# Mutating a nanobody against a fish cystatin

The target was a cystatin from Cyprinoidei, with this sequence: MNTEMLKCGEWTPEEPITPEEEDICLKMKSDIEKKAGVTFKAYIPLSFRTQLVSGTNHLVKVYVGVGVCVHAMIYEALPCSGRKMTVTGVQHPKIACEPLIPFGH

The starting binder was this nanobody: QVQLQESGGGLVQAGGSLRLSCAASERLDSNYFVGWYRQAPGKEREFVATIFLEGRTYYADSVKGRFTISRDNAKNTVYLQMNSLKPEDTAVYYCAASYISRGGYYTYWGQGTQVTVSS

Co-folded model of the target and the binder:
């Protein structure tokens, strides 16, 4: 996908997980569990949306089993700030068919 | 509408191997992911492994390195190769095909196959 077509401040459509977004989901698993208050035995990234800000917000849908997902907001700082990632919010439980809807603003 | 039939369960000694099969009644497109769950008596059904049409796989931590999920698209069949079996792997194993679209989420379950691992 050509990222040059993404307008700053707008959310991309919900897209199937990519290797890059999958890696982010996997790296942030423990932080997501901490905010959700639960340890997930199934953890399968499904889809994502992104928003360009001063950095990037990643809104991700992760299947955690038995028809349930967690939706997580992950902020990725600019490269000059080391691309530090922070889980800024979670919504759990979510049924797996629920679309990714931006939250926390 | 999707029907799933598990086979391959049985009694095996600890350290042994079994291969489970899950045959689907129809071809599953890319909107499905197929997996295995298991349920021991008195416990909740838990995730074991999942495979997507493109071959991406996920495993529960308790089975990583011992179990391998695979698929044969020509036969509409998913396999779970279970090696180095332990008594704690004893459970009914269920095949599941999960469908996700903008309009819904559905999981189709098989009837289950018993796996018993003796010490």
């Amino acid at each position: 996908m050509n990222t040059e077509m993404l307008k700053c401040g707008e959310w991309t459509p919900e897209e199937p997980i990519t290797p890059e977004e999958e890696d982010i989901c996997l790296k942030m698993k423990s932080d997501i569990e901490k905010k959700a208050g639960v340890t997930f035995k199934a953890y399968i990234p499904l889809s994502f949306r992104t928003q360009l800000v001063s950095g990037t917000n990643h809104l991700v849908k992760v299947y955690v089993g038995v028809g349930v997902c967690v939706h997580a907001m992950i902020y990725e700082a600019l490269p000059c700030s080391g691309r530090k990632m922070t889980v800024t919010g979670v919504q759990h439980p979510k049924i797996a068919c629920e679309p990714l809807i931006p939250f926390g603003h | 509408q999707v029907q799933l039939q598990e086979s391959g369960g049985g009694l095996v000694q600890a350290g042994g191997s079994l291969r489970l099969s899950c045959a689907a009644s129809e071809r599953l497109d890319s909107n499905y992911f197929v997996g295995w769950y298991r349920q021991a008596p008195g416990k909740e059904r838990e995730f074991v492994a999942t495979i997507f049409l493109e071959g991406r796989t996920y495993y529960a931590d308790s089975v990583k390195g011992r179990f391998t999920i695979s698929r044969d698209n020509a036969k509409n069949t998913v396999y779970l190769q279970m090696n180095s079996l332990k008594p704690e792997d004893t459970a009914v194993y269920y095949c599941a095909a999960s469908y996700i679209s903008r309009g819904g989420y559905y999981t189709y379950w098989g009837q289950g196959t018993q796996v018993t691992v003796s010490s």

The site centered on target strand residues I44, P45, L46 and Y63, a largely hydrophobic surface flanked by E22 in a helix and by loops. From the nanobody's CDR2, T50, F52 and Y58 gathered around target I44, as did framework residue F47, while R56 and Y58 supplied hydrogen bonds. F33 in CDR1 and Y105 in CDR3 met target Y63.

Residues belong to the binder unless marked as the target's, and numbering runs sequentially along each chain, not by an antibody scheme. All structures and outcomes here came from computational prediction, and none was measured in an assay.

1. For the R56I/I100W variant, the predicted strength of binding shrank relative to the start. R56 had hydrogen-bonded to the backbone of target P45, and I100 in CDR3 had rested against target A96. Isoleucine cannot make that side-chain bond, and tryptophan needs more room, but the variant had no reliable pose to show which mattered.

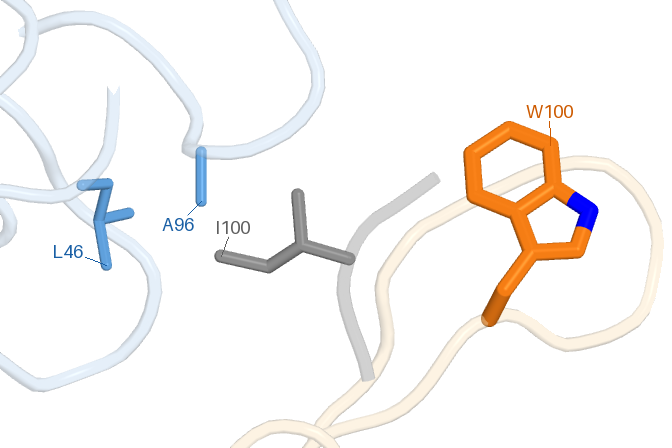
I100W overlaid on the earlier pose, with the old side chain gray, the new one orange and target L46 and A96 blue. Throughout, dashed lines are the polar contacts of just the one model drawn; the text follows the consensus of the predictions, so the two can differ.

2. Against the target, F33S/Y105W made for a worse predicted binder. Both original rings had touched target Y63, and Y105 had also hydrogen-bonded to it. The variant could not be placed reliably, and either losing one ring or enlarging the other may have been responsible.

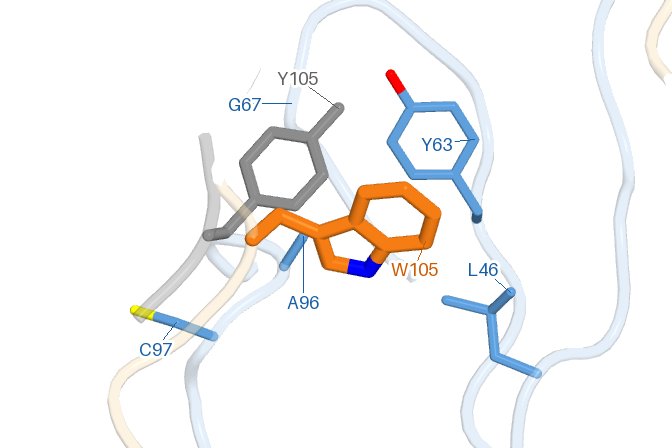
Y105W overlaid on the earlier pose, near target L46, Y63, G67, A96 and C97.

3. The S98H/T107N variant's affinity was estimated to be higher than that of the running best, which it replaced. Position 98 only grazed target Y63 before and after, and position 107, also in CDR3, had no lasting target contact either way. The contacts did not explain the gain.

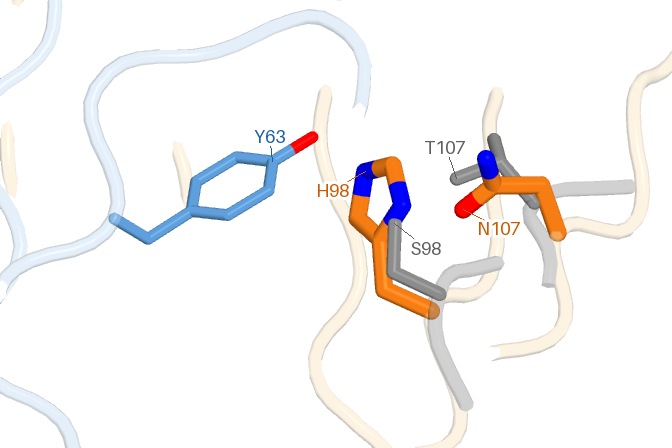
S98H and T107N, shown with target Y63.

4. For the R56H variant, modelled binding deteriorated sharply, and no dependable pose emerged. R56 had lain against target E22 while hydrogen-bonding to the backbone of target P45. Histidine can also donate a hydrogen bond, but it probably lacked arginine's reach.

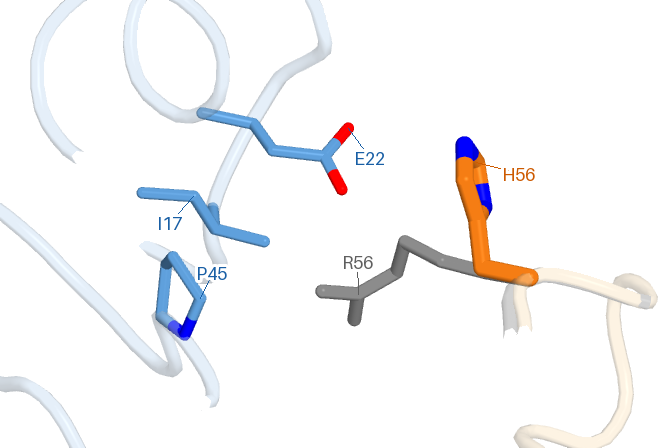
R56H overlaid on the earlier pose, near target I17, E22 and P45.

5. With G104N installed, the nanobody was expected to be a far inferior binder. G104 in CDR3 had only brushed target C97, and the variant's placement was uncertain. So faint a contact offered no clear reason for the loss.

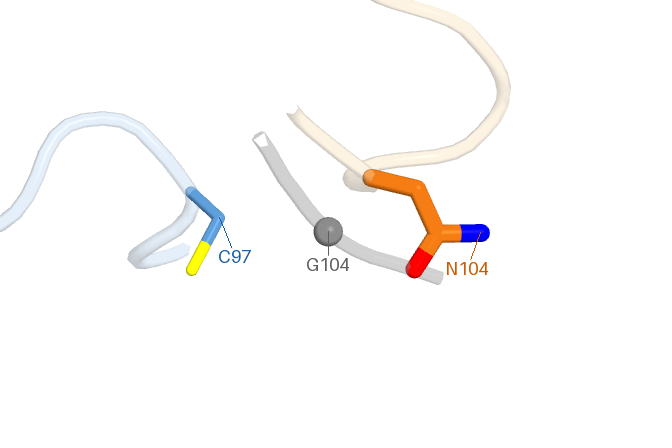
G104N overlaid on the earlier pose, beside target C97.

6. For the N107E variant, the computed strength of binding grew greatly. Asparagine had made no lasting contact, whereas glutamate hydrogen-bonded to target Y63. Its extra carbon plausibly brought a good acceptor within range of the tyrosine hydroxyl. This became the running best.

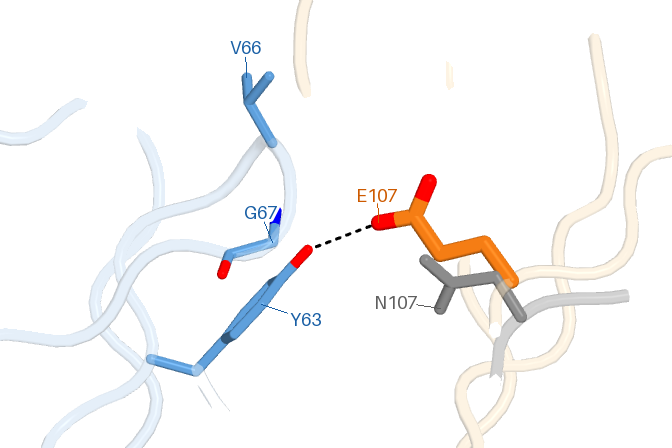
N107E with target Y63, V66 and G67.

7. E54N/Y105F made for a worse binder in the prediction. Position 54 in CDR2 had no stable contact in either form. F105 still sat against target Y63, G67 and A96, and I100 gained contact with target A96, but the hydrogen bond from position 105 to target Y63 disappeared. The missing hydroxyl was the likelier cause, although it was not tested alone.

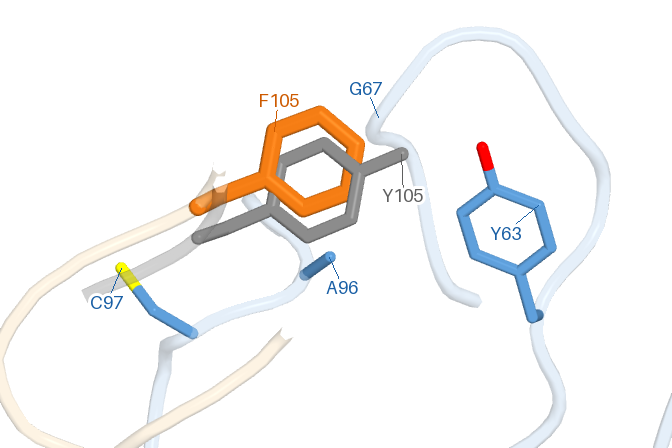
Y105F with target Y63, G67, A96 and C97.

8. The R56W/Y58R variant's affinity was estimated to be far lower than that of the running best. Y58 had covered target I44 and P45 and hydrogen-bonded to target E22, next to the backbone bond made by R56. An arginine at 58 could in principle pair with that glutamate, but no credible pose emerged with both CDR2 residues replaced.

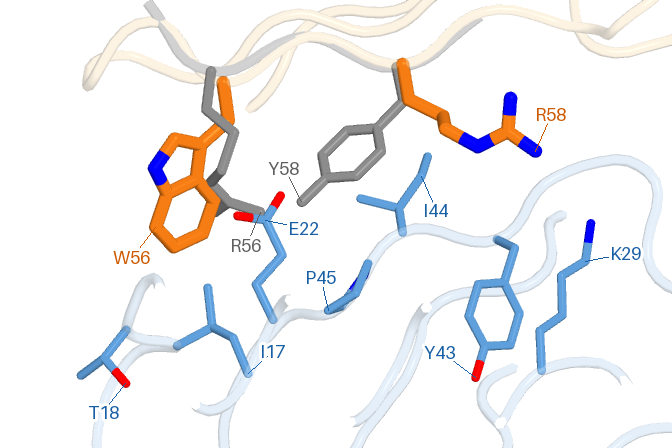
R56W/Y58R overlaid on the earlier pose, near target residues including E22, I44 and P45.

9. For the E107I variant, predicted binding improved, and the mutation was carried forward. Isoleucine gave up the hydrogen bond to target Y63 and only skimmed target V66. However, H98 now hydrogen-bonded to target Y63, framework residue Y37 met target V66, and Y105 gained a bond to the backbone of target G67. The benefit seemed to come from neighbors settling into better contact.

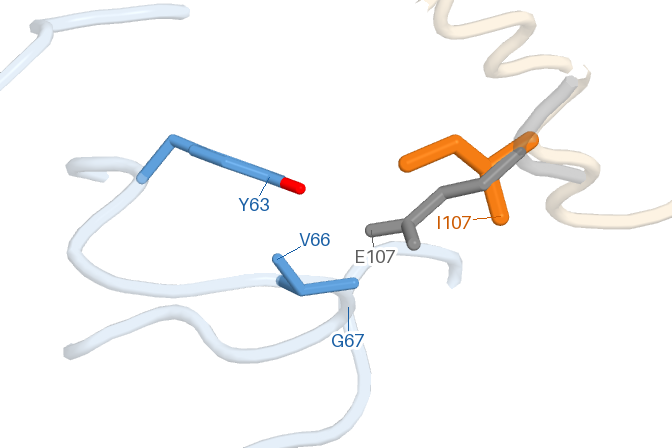
E107I with target Y63, V66 and G67.

10. With R56N/H98Y installed, the nanobody was predicted to be a much poorer binder, with no trustworthy pose. Asparagine was probably too short to reach the backbone of target P45, and tyrosine may not have fitted where H98 bonded to target Y63. The two effects could not be separated.

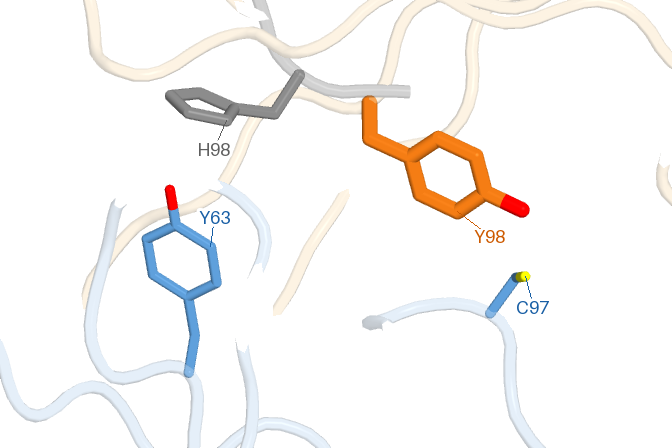
H98Y with target Y63 and C97.

11. For the Y58N/I100L variant, the modelled strength of binding shrank severely, and the pose was left unresolved. I100 had by now been leaning on target Y63, and leucine kept its size and hydrophobicity. Y58N was the more drastic change, removing the ring that covered target I44 and P45 along with the hydroxyl that reached target E22.

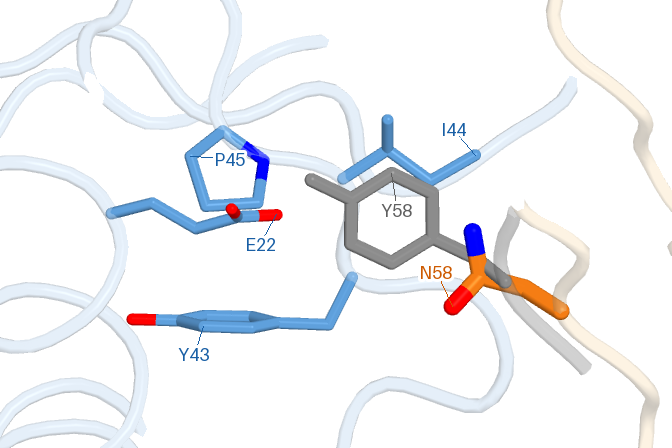
Y58N with target E22, Y43, I44 and P45.

12. Against the target, Y58F made for a far worse predicted binder. Phenylalanine kept the ring and lacked only the hydroxyl, yet the variant could not be docked reliably. This suggested that the hydrogen bond to target E22 was a major anchor.

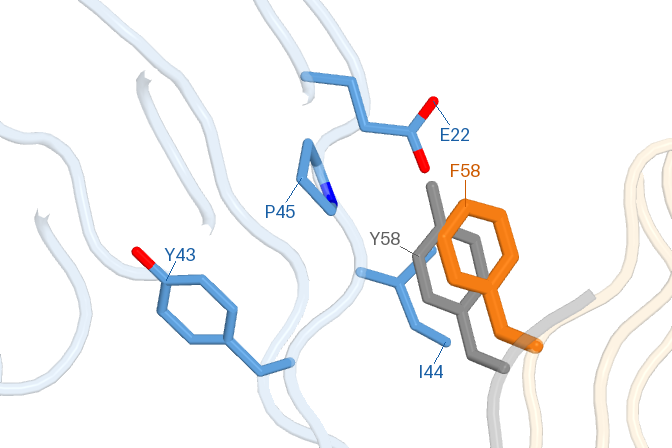
Y58F with target E22, Y43, I44 and P45.

13. The T50L/S101Q variant's affinity was estimated to be far below that of the running best. T50 had nestled against target I44, which the larger leucine hardly touched, and position 101 in CDR3 lost its faint contact with target C97. Y37 gained a hydrogen bond to target Y63, but framework residue W109 came away from target V66. Added bulk may have shifted the binder's seating.

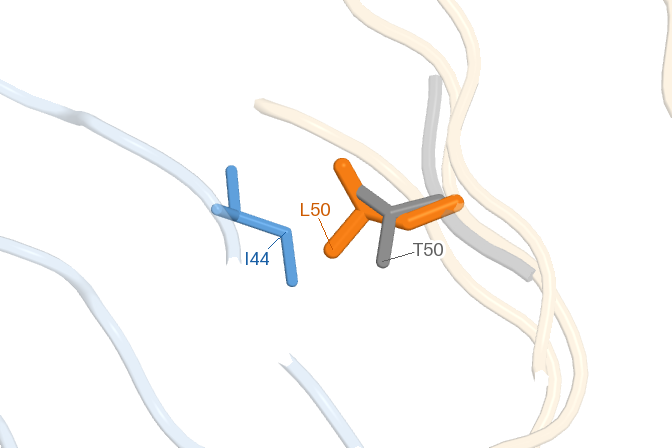
T50L beside target I44.

14. For the F33L variant, computed binding deteriorated steeply. Phenylalanine had bridged target L46 and Y63, whereas leucine touched target I44 and Y63, and W109 again lost target V66. A new salt bridge between R56 and target E22 did not compensate. The flat ring apparently filled this space better than a branched chain.

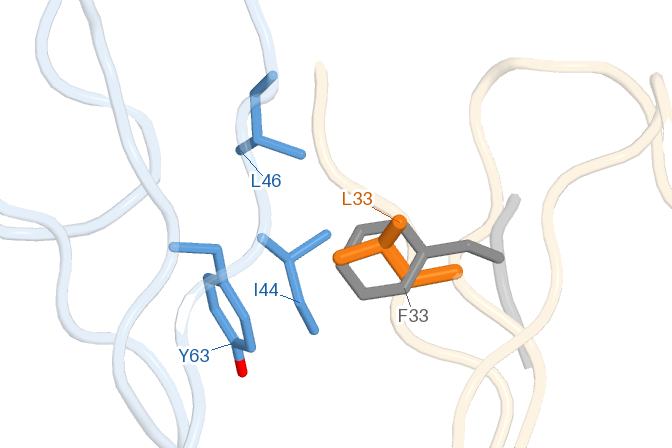
F33L with target I44, L46 and Y63.

15. With Y105W installed alone, the nanobody was expected to be an inferior binder. Tryptophan reached target L46 but lost tyrosine's hydrogen bonds to target Y63 and G67. H98 also lost its bond, and both Y37 and W109 left target V66, suggesting that the larger ring unsettled the surrounding patch.

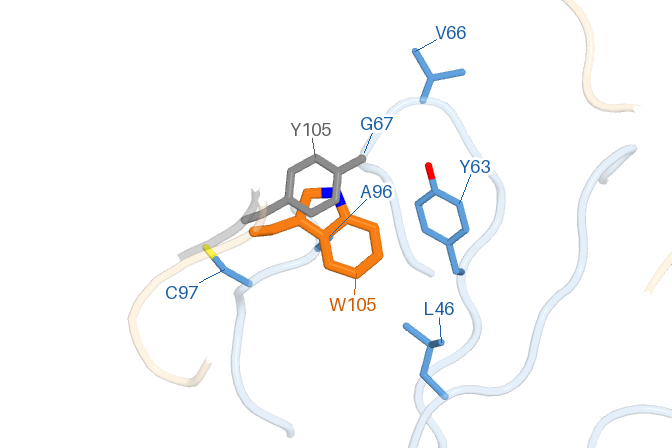
Y105W with target L46, Y63, V66, G67, A96 and C97.

16. For the R56H/Y58H variant, the predicted strength of binding fell a long way, and no convincing pose was found. The histidines were probably too short to preserve the bonds to the target's P45 backbone and E22, consistent with the single mutations at both positions.

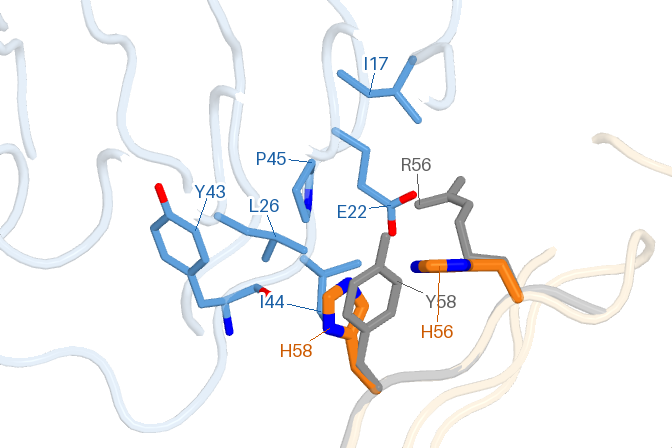
R56H/Y58H overlaid on the earlier pose, near target residues including E22, I44 and P45.

17. I100L/G104E made for a better predicted binder and became the running best. Position 100 moved its contact from target Y63 to target C97, which E104 only brushed, as glycine had. Neither mutation could be credited alone. Still, the result pointed to Y58N as the trouble in variant 11, and argued against blaming the G104N loss on a need for glycine.

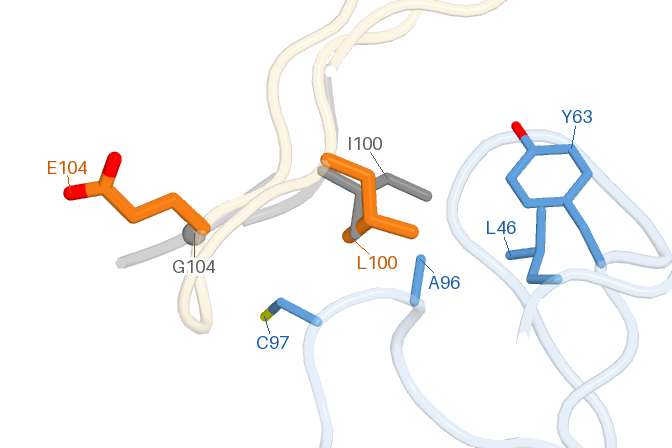
I100L/G104E with target L46, Y63, A96 and C97.

The best design overall carried S98H/I100L/G104E/T107I and was predicted to bind far better than the start, with a confidently modelled interface: QVQLQESGGGLVQAGGSLRLSCAASERLDSNYFVGWYRQAPGKEREFVATIFLEGRTYYADSVKGRFTISRDNAKNTVYLQMNSLKPEDTAVYYCAAHYLSRGEYYIYWGQGTQVTVSS

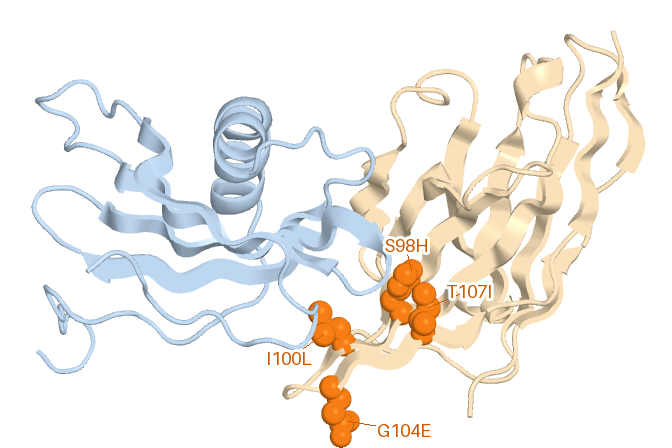
The final complex, with the target pale blue, the binder pale orange and side chains that differ from the start as orange spheres.

For this cystatin, the predictions favored hydrophobic cover over the strands, secured by well-placed hydrogen bonds. Around target I44, P45 and L46, that meant an aromatic F33, a long donor at R56 and a tyrosine at 58 whose hydroxyl reached target E22. A small residue at 50 seemed suitable, while F47 and F52 added contacts but were never varied.

Around target Y63, the predictions favored H98 and Y105, rings that both packed and hydrogen-bonded, with isoleucine at 107 and with Y37 and W109 against target V66. L100 and E104 were favored as a pair near target C97. The changes to avoid, by these predictions, were shortening R56, removing the ring at 33, enlarging the ring at 105, placing asparagine at 104, and dropping the hydroxyl from Y58 or, probably, Y105.